# Substitutions in a minibinder against dTDP-4-dehydrorhamnose reductase

The target was bacterial dTDP-4-dehydrorhamnose reductase.

Target sequence: MKILVTGCNGQVGHCIVQQLSDSTVEFLAVDRDHLDITDQGTVFNIVRKFQPHIIINAAAYTAVDKAEEEVELSYRINRDGPKYLAQAANEIGAAILHISTDYVFSGEFDGEYKETDVTSPQGIYGESKLAGEIAVSEACERNIILRTAWVFGEHGNNFVKTMLRLGKERDKLGIVSDQYGGPTYAGDIAAALIKIAESIYDRQSIQYGIYHFSGLPHITWFDFAKTIFDVALDKQLLSKKPQLSPLSTEQYPTPAKRPANSRLSTEKIKQEFGISASDWQKALINLENYKL

Starting binder sequence: MLDVHIELEEDDDGNLFIVVFVEDDDGDDDDPADDIAVFPFSAGDVTDDDIDDFADRLRDFLRDKYFDDDDDDDDDDDIEMYVKYV

Backbone model:
């Protein structure tokens, strides 16, 4: 089996490369410097030359402060790049596994989002990622679109590292306590994608399409932070825990209305592939590996 | 006098964490320091205008929390707002 991995230096991409390196799978891992997925010619040249059975796309654009000025760039990276990869996969009879986001949902539903629930993105990131999902599914029948939420890991920037930094700097922290989701370990996302790739290559009956993958138990950002600091104290990464205060988004001013709910149901991926939800608490056992 | 810092920190998954902390520039006041709020957002959902409006509303909220109504005689100079991308 041959796998092409894009976005290999991101949180998930790094974990994919590490796990594939521990296997007998032949793979080619590329970052933006080697393959800019917005360059259609380069995408097709690399895919035709390498002849992968599976393309795993872990590349995305997430810039914060220029969403309105960077609308075109967001769509080029989050829609057009995935489209080119899917077109190239389809040309050679490969499958594409594409990472998407819970930001395709409005977050106003009280419950767990299923893959069949109506999408209603509230901003450019969610809109451009949803456009990418559609472009991939239209370009390649052999597609898996994996929606994740609250991703963290040892590499890159994430909430775990933000909490560790603030816990060293501050004696008191207020954290939002009325927003719900499932912390999702990047290593578990990588393991899920590799298992799906193996299932496709072994010619098992595959239900292609959209899948949700996130961590359990579902919690708040406040409770996630509390767990991080409990582990950090136990591991002696902090000498003292900061005093944590739960914040209500009703009582505290916010820049915009925020969805209360990022909970994804993982029932479909378990039924179709035997993949259990991310055990995010287990992923924190080696908290010392989360370098600032 | 309060110095209020609004720090914008993006993760690699498109979450924006807005970190707010309050410092007393006298250095020894127990009341206003160390209020930190973390608000996750989609990175593309928060504009410069949204941050400006947030800063204004946050100033009013903190004025009500830490200052008496009887001292409110145009006290915008009592709170300095700082915005930075981390």
């Amino acid at each position: 089996m041959k796998i092409l991995v894009t976005g290999c230096n991101g949180q998930v991409g790094h974990c994919i490369v590490q796990q594939l390196s521990d296997s007998t799978v032949e793979f080619l891992a590329v970052d933006r410097d080697h393959l800019d997925i917005t360059d259609q010619g380069t995408v097709f040249n690399i895919v035709r030359k390498f002849q992968p059975h599976i393309i795993i796309n872990a590349a995305a654009y997430t810039a914060v402060d220029k969403a309105e000025e960077e609308v075109e760039l967001s769509y080029r990276i989050n829609r057009d790049g995935p489209k080119y990869l899917a077109q190239a996969a389809n040309e050679i009879g490969a499958a594409i596994l594409h990472i998407s986001t819970d930001y395709v949902f409005s977050g106003e539903f009280d419950g767990e989002y299923k893959e069949t629930d109506v999408t209603s993105p509230q901003g450019i990131y969610g809109e451009s990622k949803l456009a990418g999902e559609i472009a991939v599914s239209e370009a390649c029948e052999r597609n898996i679109i994996l929606r994740t939420a609250w991703v963290f890991g040892e590499h890159g920037n994430n909430f775990v590292k933000t909490m560790l930094r603030l816990g060293k700097e501050r004696d008191k922290l207020g954290i939002v306590s009325d927003q719900y989701g499932g912390p999702t370990y990047a290593g578990d996302i990588a393991a899920a994608l590799i298992k799906i790739a193996e299932s496709i290559y072994d010619r098992q009956s595959i239900q292609y399409g959209i899948y949700h993958f996130s961590g359990l138990p579902h919690i708040t950002w406040f409770d996630f932070a509390k767990t991080i600091f409990d582990v950090a104290l136990d591991k002696q990464l902090l000498s003292k825990k900061p005093q944590l205060s739960p914040l209500s988004t009703e009582q505290y001013p916010t820049p915009a209305k925020r969805p209360a709910n990022s909970r994804l149901s993982t029932e479909k991926i378990k039924q179709e592939f035997g993949i259990s939800a991310s055990d995010w608490q287990k992923a924190l056992i080696n908290l010392e590996n989360y370098k600032l | 006098m309060l110095d209020v810092h609004i720090e914008l920190e993006e993760d690699d998954d498109g979450n924006l964490f807005i970190v707010v902390f309050v410092e007393d520039d006298d250095g020894d006041d127990d009341d206003p320091a160390d209020d930190i709020a973390v608000f996750p957002f989609s990175a593309g959902d928060v504009t410069d205008d949204d941050i400006d409006d947030f800063a204004d509303r946050l100033r009013d909220f903190l004025r009500d929390k830490y200052f008496d109504d009887d001292d409110d005689d145009d006290d915008d100079d009592d709170i300095e707002m700082y915005v930075k991308y981390v």

All structures and binding effects described here were computed, not measured.

1. Changing binder arginine 57 to leucine left predicted binding unchanged. The arginine, on the first helix, had hydrogen bonded to the backbone of target Thr254, whereas leucine only grazed target Pro253. That bond appeared dispensable, and the starting design remained the running best.

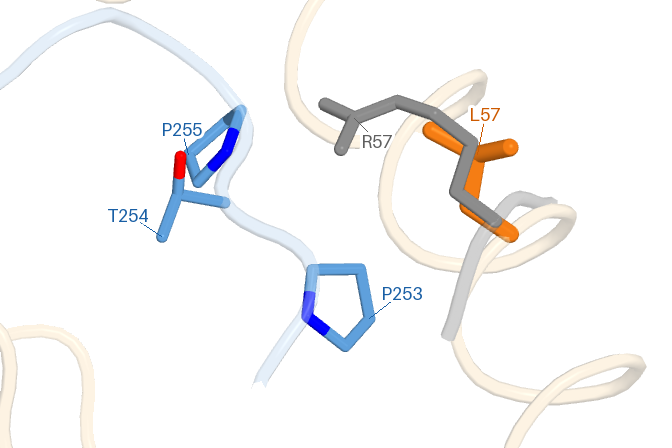
Binder arginine 57 to leucine, with the old side chain in gray, the new in orange, and target Pro253, Thr254 and Pro255 in blue. Here and below, any dashes link polar atoms that lie close in one sampled model; some don't hold up in repeat predictions, and the text doesn't count them.

2. Substituting binder aspartate 34 to asparagine and serine 42 to aspartate was expected neither to help nor to hurt. Loop residue 34 lost a marginal contact with target Lys172. On the third strand, residue 42 still lay against target Tyr103, without its backbone hydrogen bond. Neither substitution was kept.

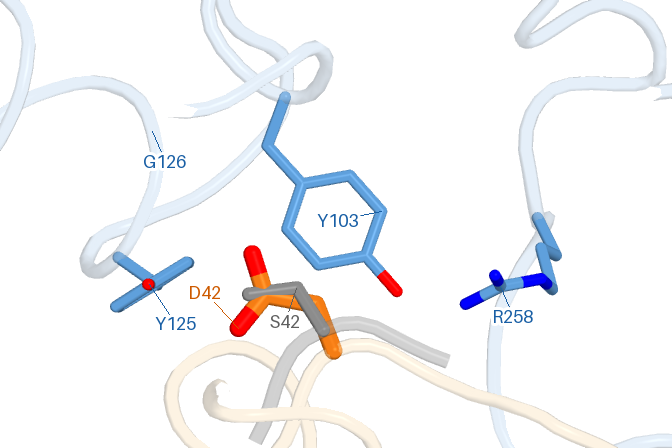
Binder serine 42 to aspartate, with target Tyr103, Tyr125 and Arg258.

3. With alanine 43 to tyrosine and phenylalanine 54 to serine, the design was expected to be a weaker binder. Loop residue 43 left target Val64 for Gln122, Lys257 and Arg258, while helix residue 54 lost target Pro253. Added bulk in the loop or lost aromatic packing could have been responsible, and both substitutions were discarded.

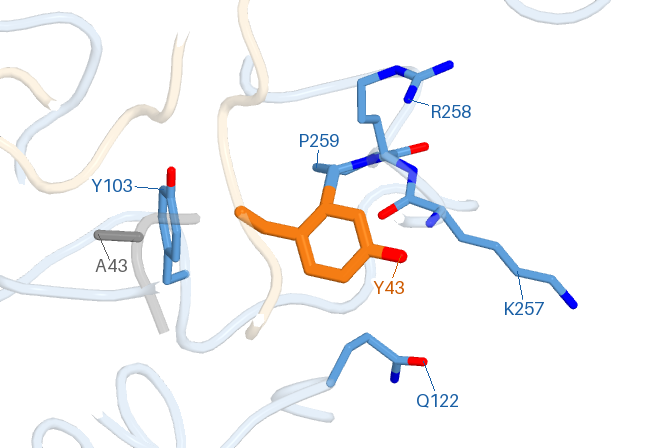
Binder alanine 43 to tyrosine, with the old binder overlaid on the new pose beside target Gln122, Lys257 and Arg258.

4. Binder aspartate 11 to lysine and serine 42 to phenylalanine made no appreciable difference to predicted binding. The lysine, on the first strand, gained a hydrogen bond to target Thr162, and the phenylalanine reached beyond target Tyr103 to Tyr125 and Pro259. Binder Phe41 lost its backbone bond to target Tyr103, perhaps offsetting these gains. The running best stood.

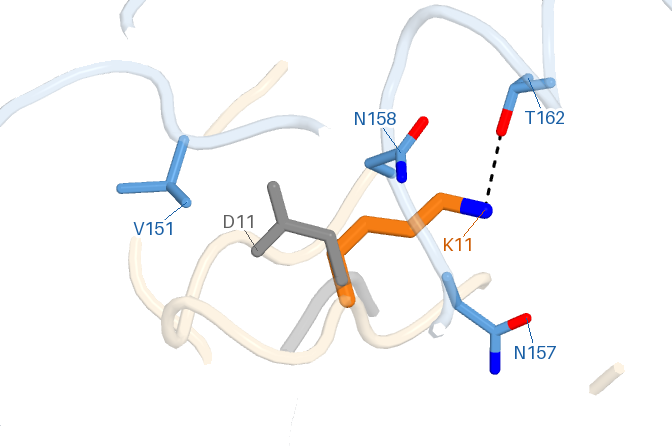
Binder aspartate 11 to lysine, with target Asn157, Asn158 and Thr162.

5. This step combined binder aspartate 12 to glutamate, aspartate 13 to glutamate and glycine 14 to leucine, and predicted binding was unchanged. Loop residue 12 shifted its hydrogen bonding from target Asn157 to Gln11, while residue 13, still acidic, stayed against target Val151. The leucine settled against target Tyr61, Thr62 and Tyr125, but the set was not retained.

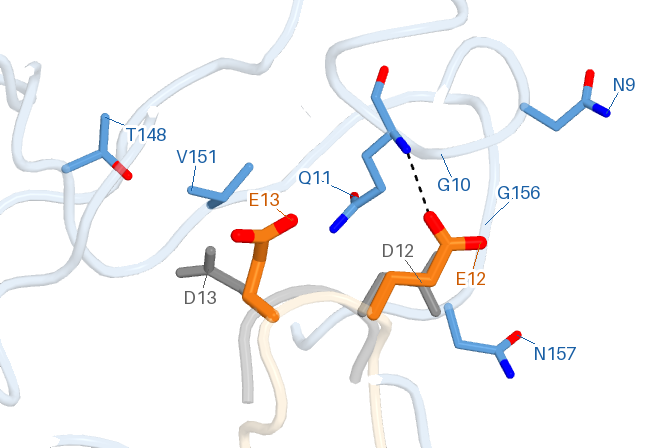
Binder aspartates 12 and 13 to glutamate, with target Gln11, Val151 and Asn157.

6. With glutamate 9 to serine, phenylalanine 17 to tryptophan and phenylalanine 21 to tyrosine, the binder was about as likely to bind, by the model. The short serine gave up a hydrogen bond to target Thr162 and a salt bridge to target Arg165, although binder Glu7 paired with that arginine and may have compensated. Both aromatic positions on the second strand kept their partners. Nothing was carried forward.

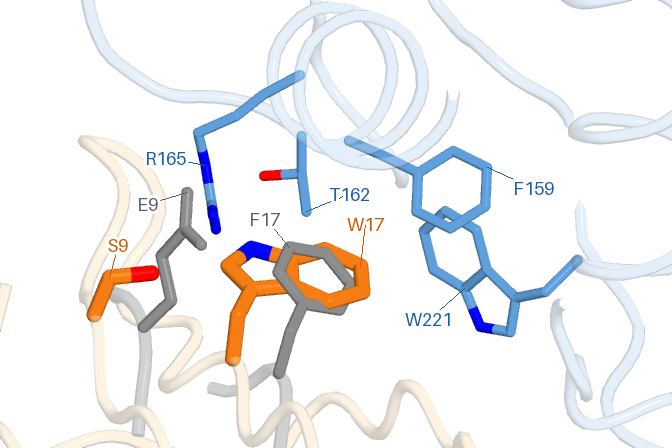
Binder phenylalanine 17 to tryptophan and glutamate 9 to serine, with target Phe159, Thr162, Arg165 and Trp221.

7. Binder aspartate 13 to phenylalanine improved predicted binding. Where aspartate had met only target Val151, the ring also reached Val12, Ile99 and Thr148, a largely nonpolar pocket that probably suited it better than a charge. The backbone at binder positions 10, 11 and 13 gained hydrogen bonds to target Asn157, Thr62 and Tyr125, respectively, while binder Ser42 lost its bond to target Tyr103. This design became the running best.

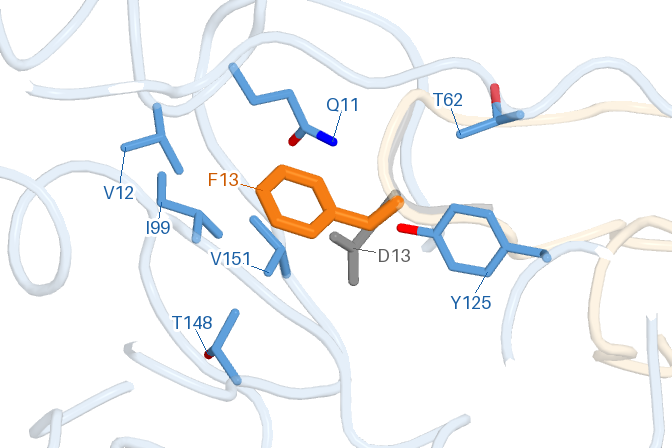
Binder aspartate 13 to phenylalanine, with target Val12, Ile99, Thr148 and Val151.

8. Changing binder glutamate 10 to asparagine left predicted binding level with the new running best. The shorter side chain lost contact with target Ala63 and Val64, including a hydrogen bond, but the backbone bond to target Asn157 survived. The glutamate side chain seemed to contribute little, though it stayed in the design.

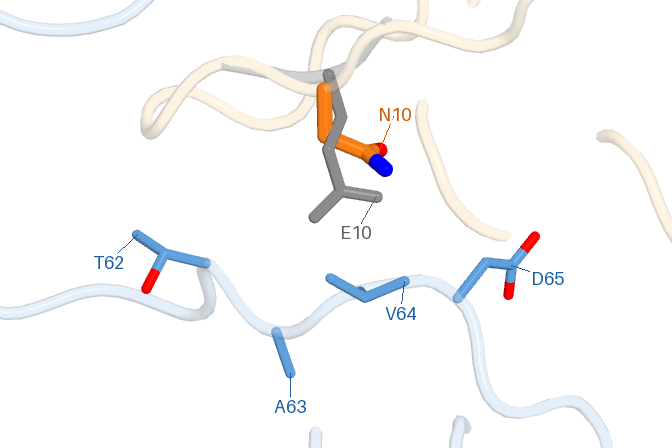
Binder glutamate 10 to asparagine, with target Thr62, Ala63 and Val64.

9. Binder aspartate 12 to glycine was expected to be neutral. The aspartate's hydrogen bonds to target Gln11 disappeared, and binder Phe13 drew away from target Ile99 and Thr148. New contacts from binder Asp11 and Phe13 to target Gln11 may have made up the difference. The substitution was set aside.

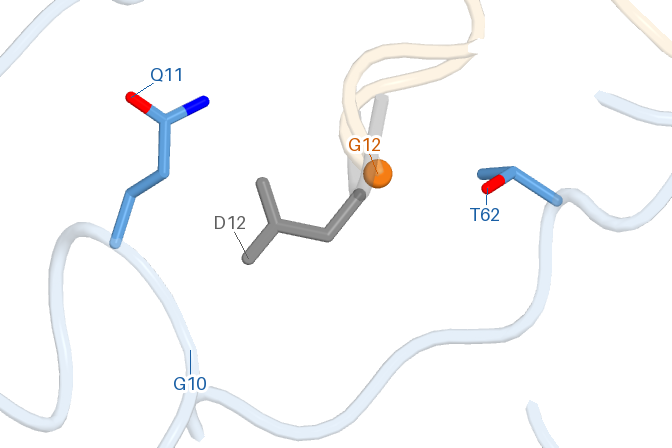
Binder aspartate 12 to glycine, with target Gly10, Gln11 and Thr62.

10. After binder phenylalanine 54 to valine, predicted binding was much the same. The smaller side chain held target Thr254 and Pro255 but released Pro253, which binder Arg57 and Leu58 then covered. These neighbours on the helix plausibly stood in for the ring. The running best kept phenylalanine.

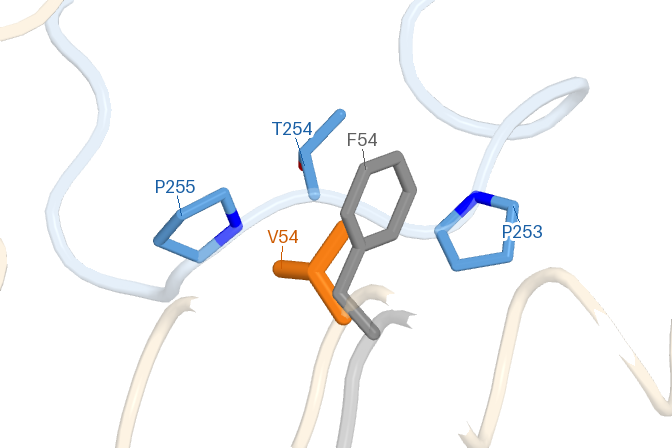
Binder phenylalanine 54 to valine, with target Pro253, Thr254 and Pro255.

11. Binder proline 40 to valine and aspartate 45 to glutamine were together expected to help. On the third strand, valine stayed against target Trp221 and gained a backbone hydrogen bond to target Gln179, possibly because it has the amide hydrogen that proline lacks. Loop residue 45 moved its hydrogen bond from the backbone of target Gly123 to that of Lys257, and binder Ala43 formed a backbone pairing with target Tyr125. Both substitutions entered the running best, their separate contributions unknown.

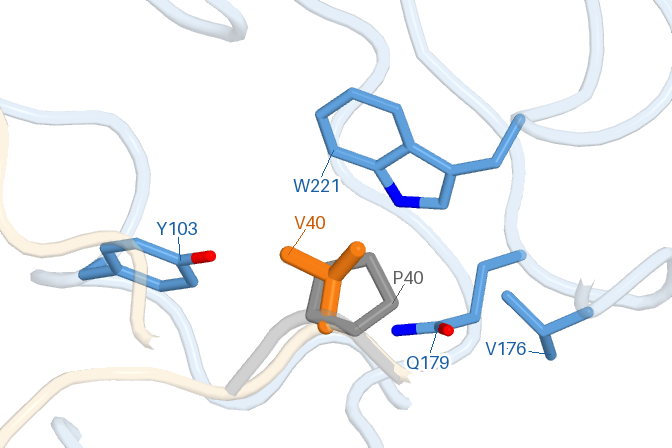
Binder proline 40 to valine, with target Val176, Gln179 and Trp221.

12. Binder phenylalanine 13 to methionine, phenylalanine 17 to isoleucine and aspartate 31 to serine left predicted binding unchanged. Methionine touched only Val151 of the target pocket, with a backbone bond to target Tyr125. Isoleucine kept target Phe159 and traded Asn158 for Thr162, while loop residue 31 had no lasting contact in either form. Preserving hydrophobic character at 13 and 17 may explain the tolerance. None was adopted.

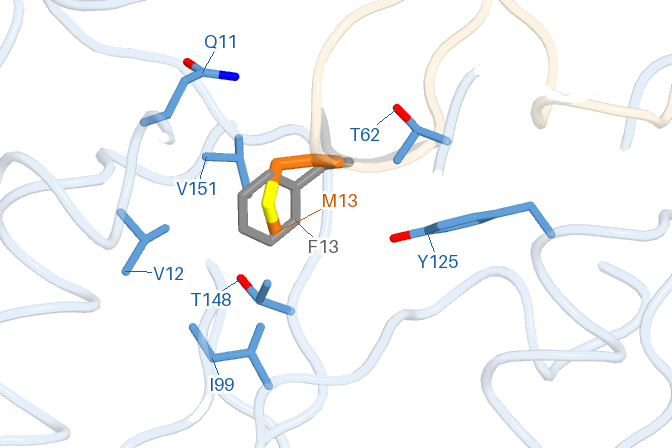
Binder phenylalanine 13 to methionine, with target Val12, Ile99, Tyr125 and Val151.

13. With alanine 37 to methionine, serine 42 to aspartate and arginine 57 to lysine, the design was expected to be a stronger binder. Methionine, on the third strand, kept target Tyr252 and extended to Leu247. Aspartate remained on target Tyr103, and lysine lay against target Pro253 in place of the bond to Thr254. Binder Glu7 also gained a salt bridge to target Arg165. Added nonpolar packing at 37 was a plausible cause, but it was never tested alone. All three joined the running best.

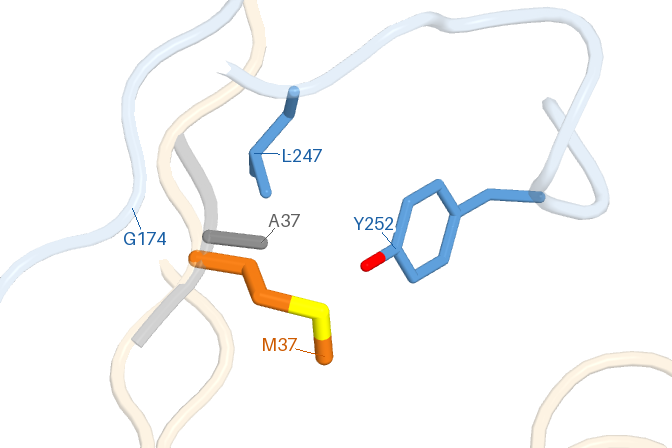
Binder alanine 37 to methionine, with target Gly174, Leu247 and Tyr252.

14. Binder glutamate 9 to arginine had no clear effect on predicted binding. It removed the bond to target Thr162 and turned the salt bridge with target Arg165 into a meeting of like charges. A new hydrogen bond to target Asn157 may have softened the cost. Glutamate was retained.

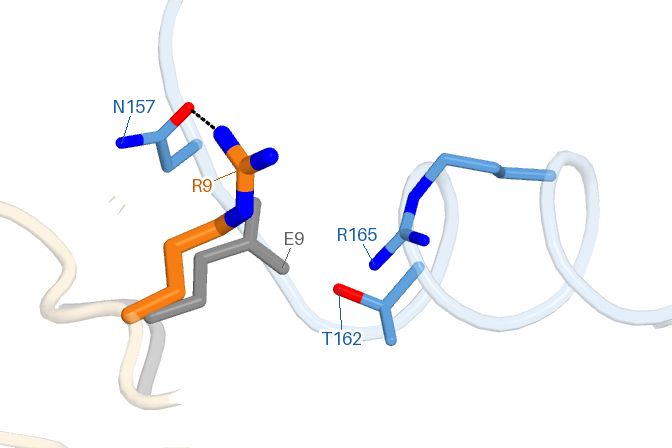
Binder glutamate 9 to arginine, with target Asn157, Thr162 and Arg165.

15. Glutamate 10 to aspartate made the binder neither more nor less likely to bind, by the model. The shorter acid lost target Thr62 and Ala63 and still touched Val64, without hydrogen bonding to it. As with asparagine, the backbone bond to target Asn157 persisted. The substitution was not kept.

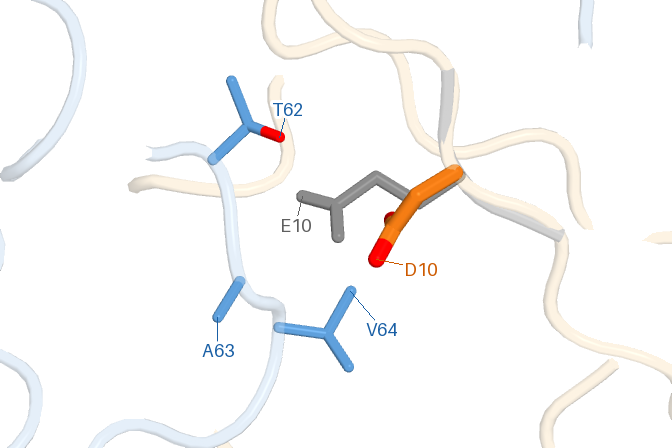
Binder glutamate 10 to aspartate, with target Thr62, Ala63 and Val64.

The best design overall came from step 13 and was predicted to bind far better than the start. It carried Phe13, Met37, Val40, Asp42, Gln45 and Lys57.

Final binder sequence: MLDVHIELEEDDFGNLFIVVFVEDDDGDDDDPADDIMVFVFDAGQVTDDDIDDFADKLRDFLRDKYFDDDDDDDDDDDIEMYVKYV

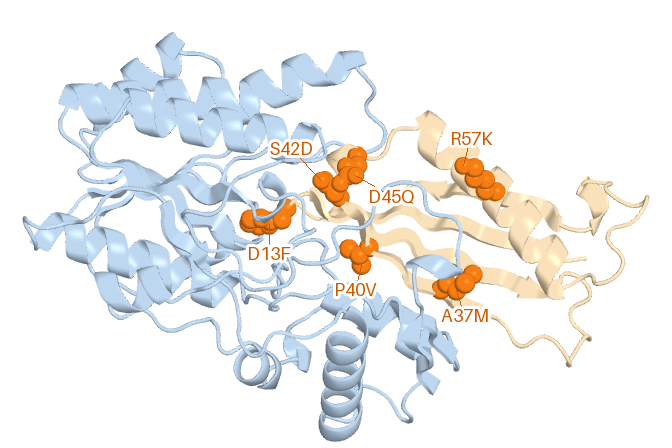
The final complex, with the target in pale blue, the binder in pale orange and side chains that differ from the start as orange spheres.

The predictions favored a hydrophobic side chain at binder position 13, facing target Val12, Ile99, Thr148 and Val151. Phenylalanine there was the only substitution shown to improve predicted binding on its own. They also favored a third strand whose backbone bonded to target Gly174, Val176 and Gln179, with nonpolar side chains along positions 36 to 41. These included methionine at 37, against target Leu247 and Tyr252, and valine at 40, against target Trp221, although both arrived with other substitutions. Hydrophobic binder residues at 17, 19 and 21 covered target Phe159 and Leu166, and those at 54, 58 and 61 covered target Tyr252 to Pro255.

Polar side chains at binder positions 9 to 12 and 57 could be replaced with little predicted effect, even where they formed hydrogen bonds or salt bridges. The predictions argued against leaving an acid at position 13, and against combining a bulky tyrosine at 43 with a small, polar serine at 54.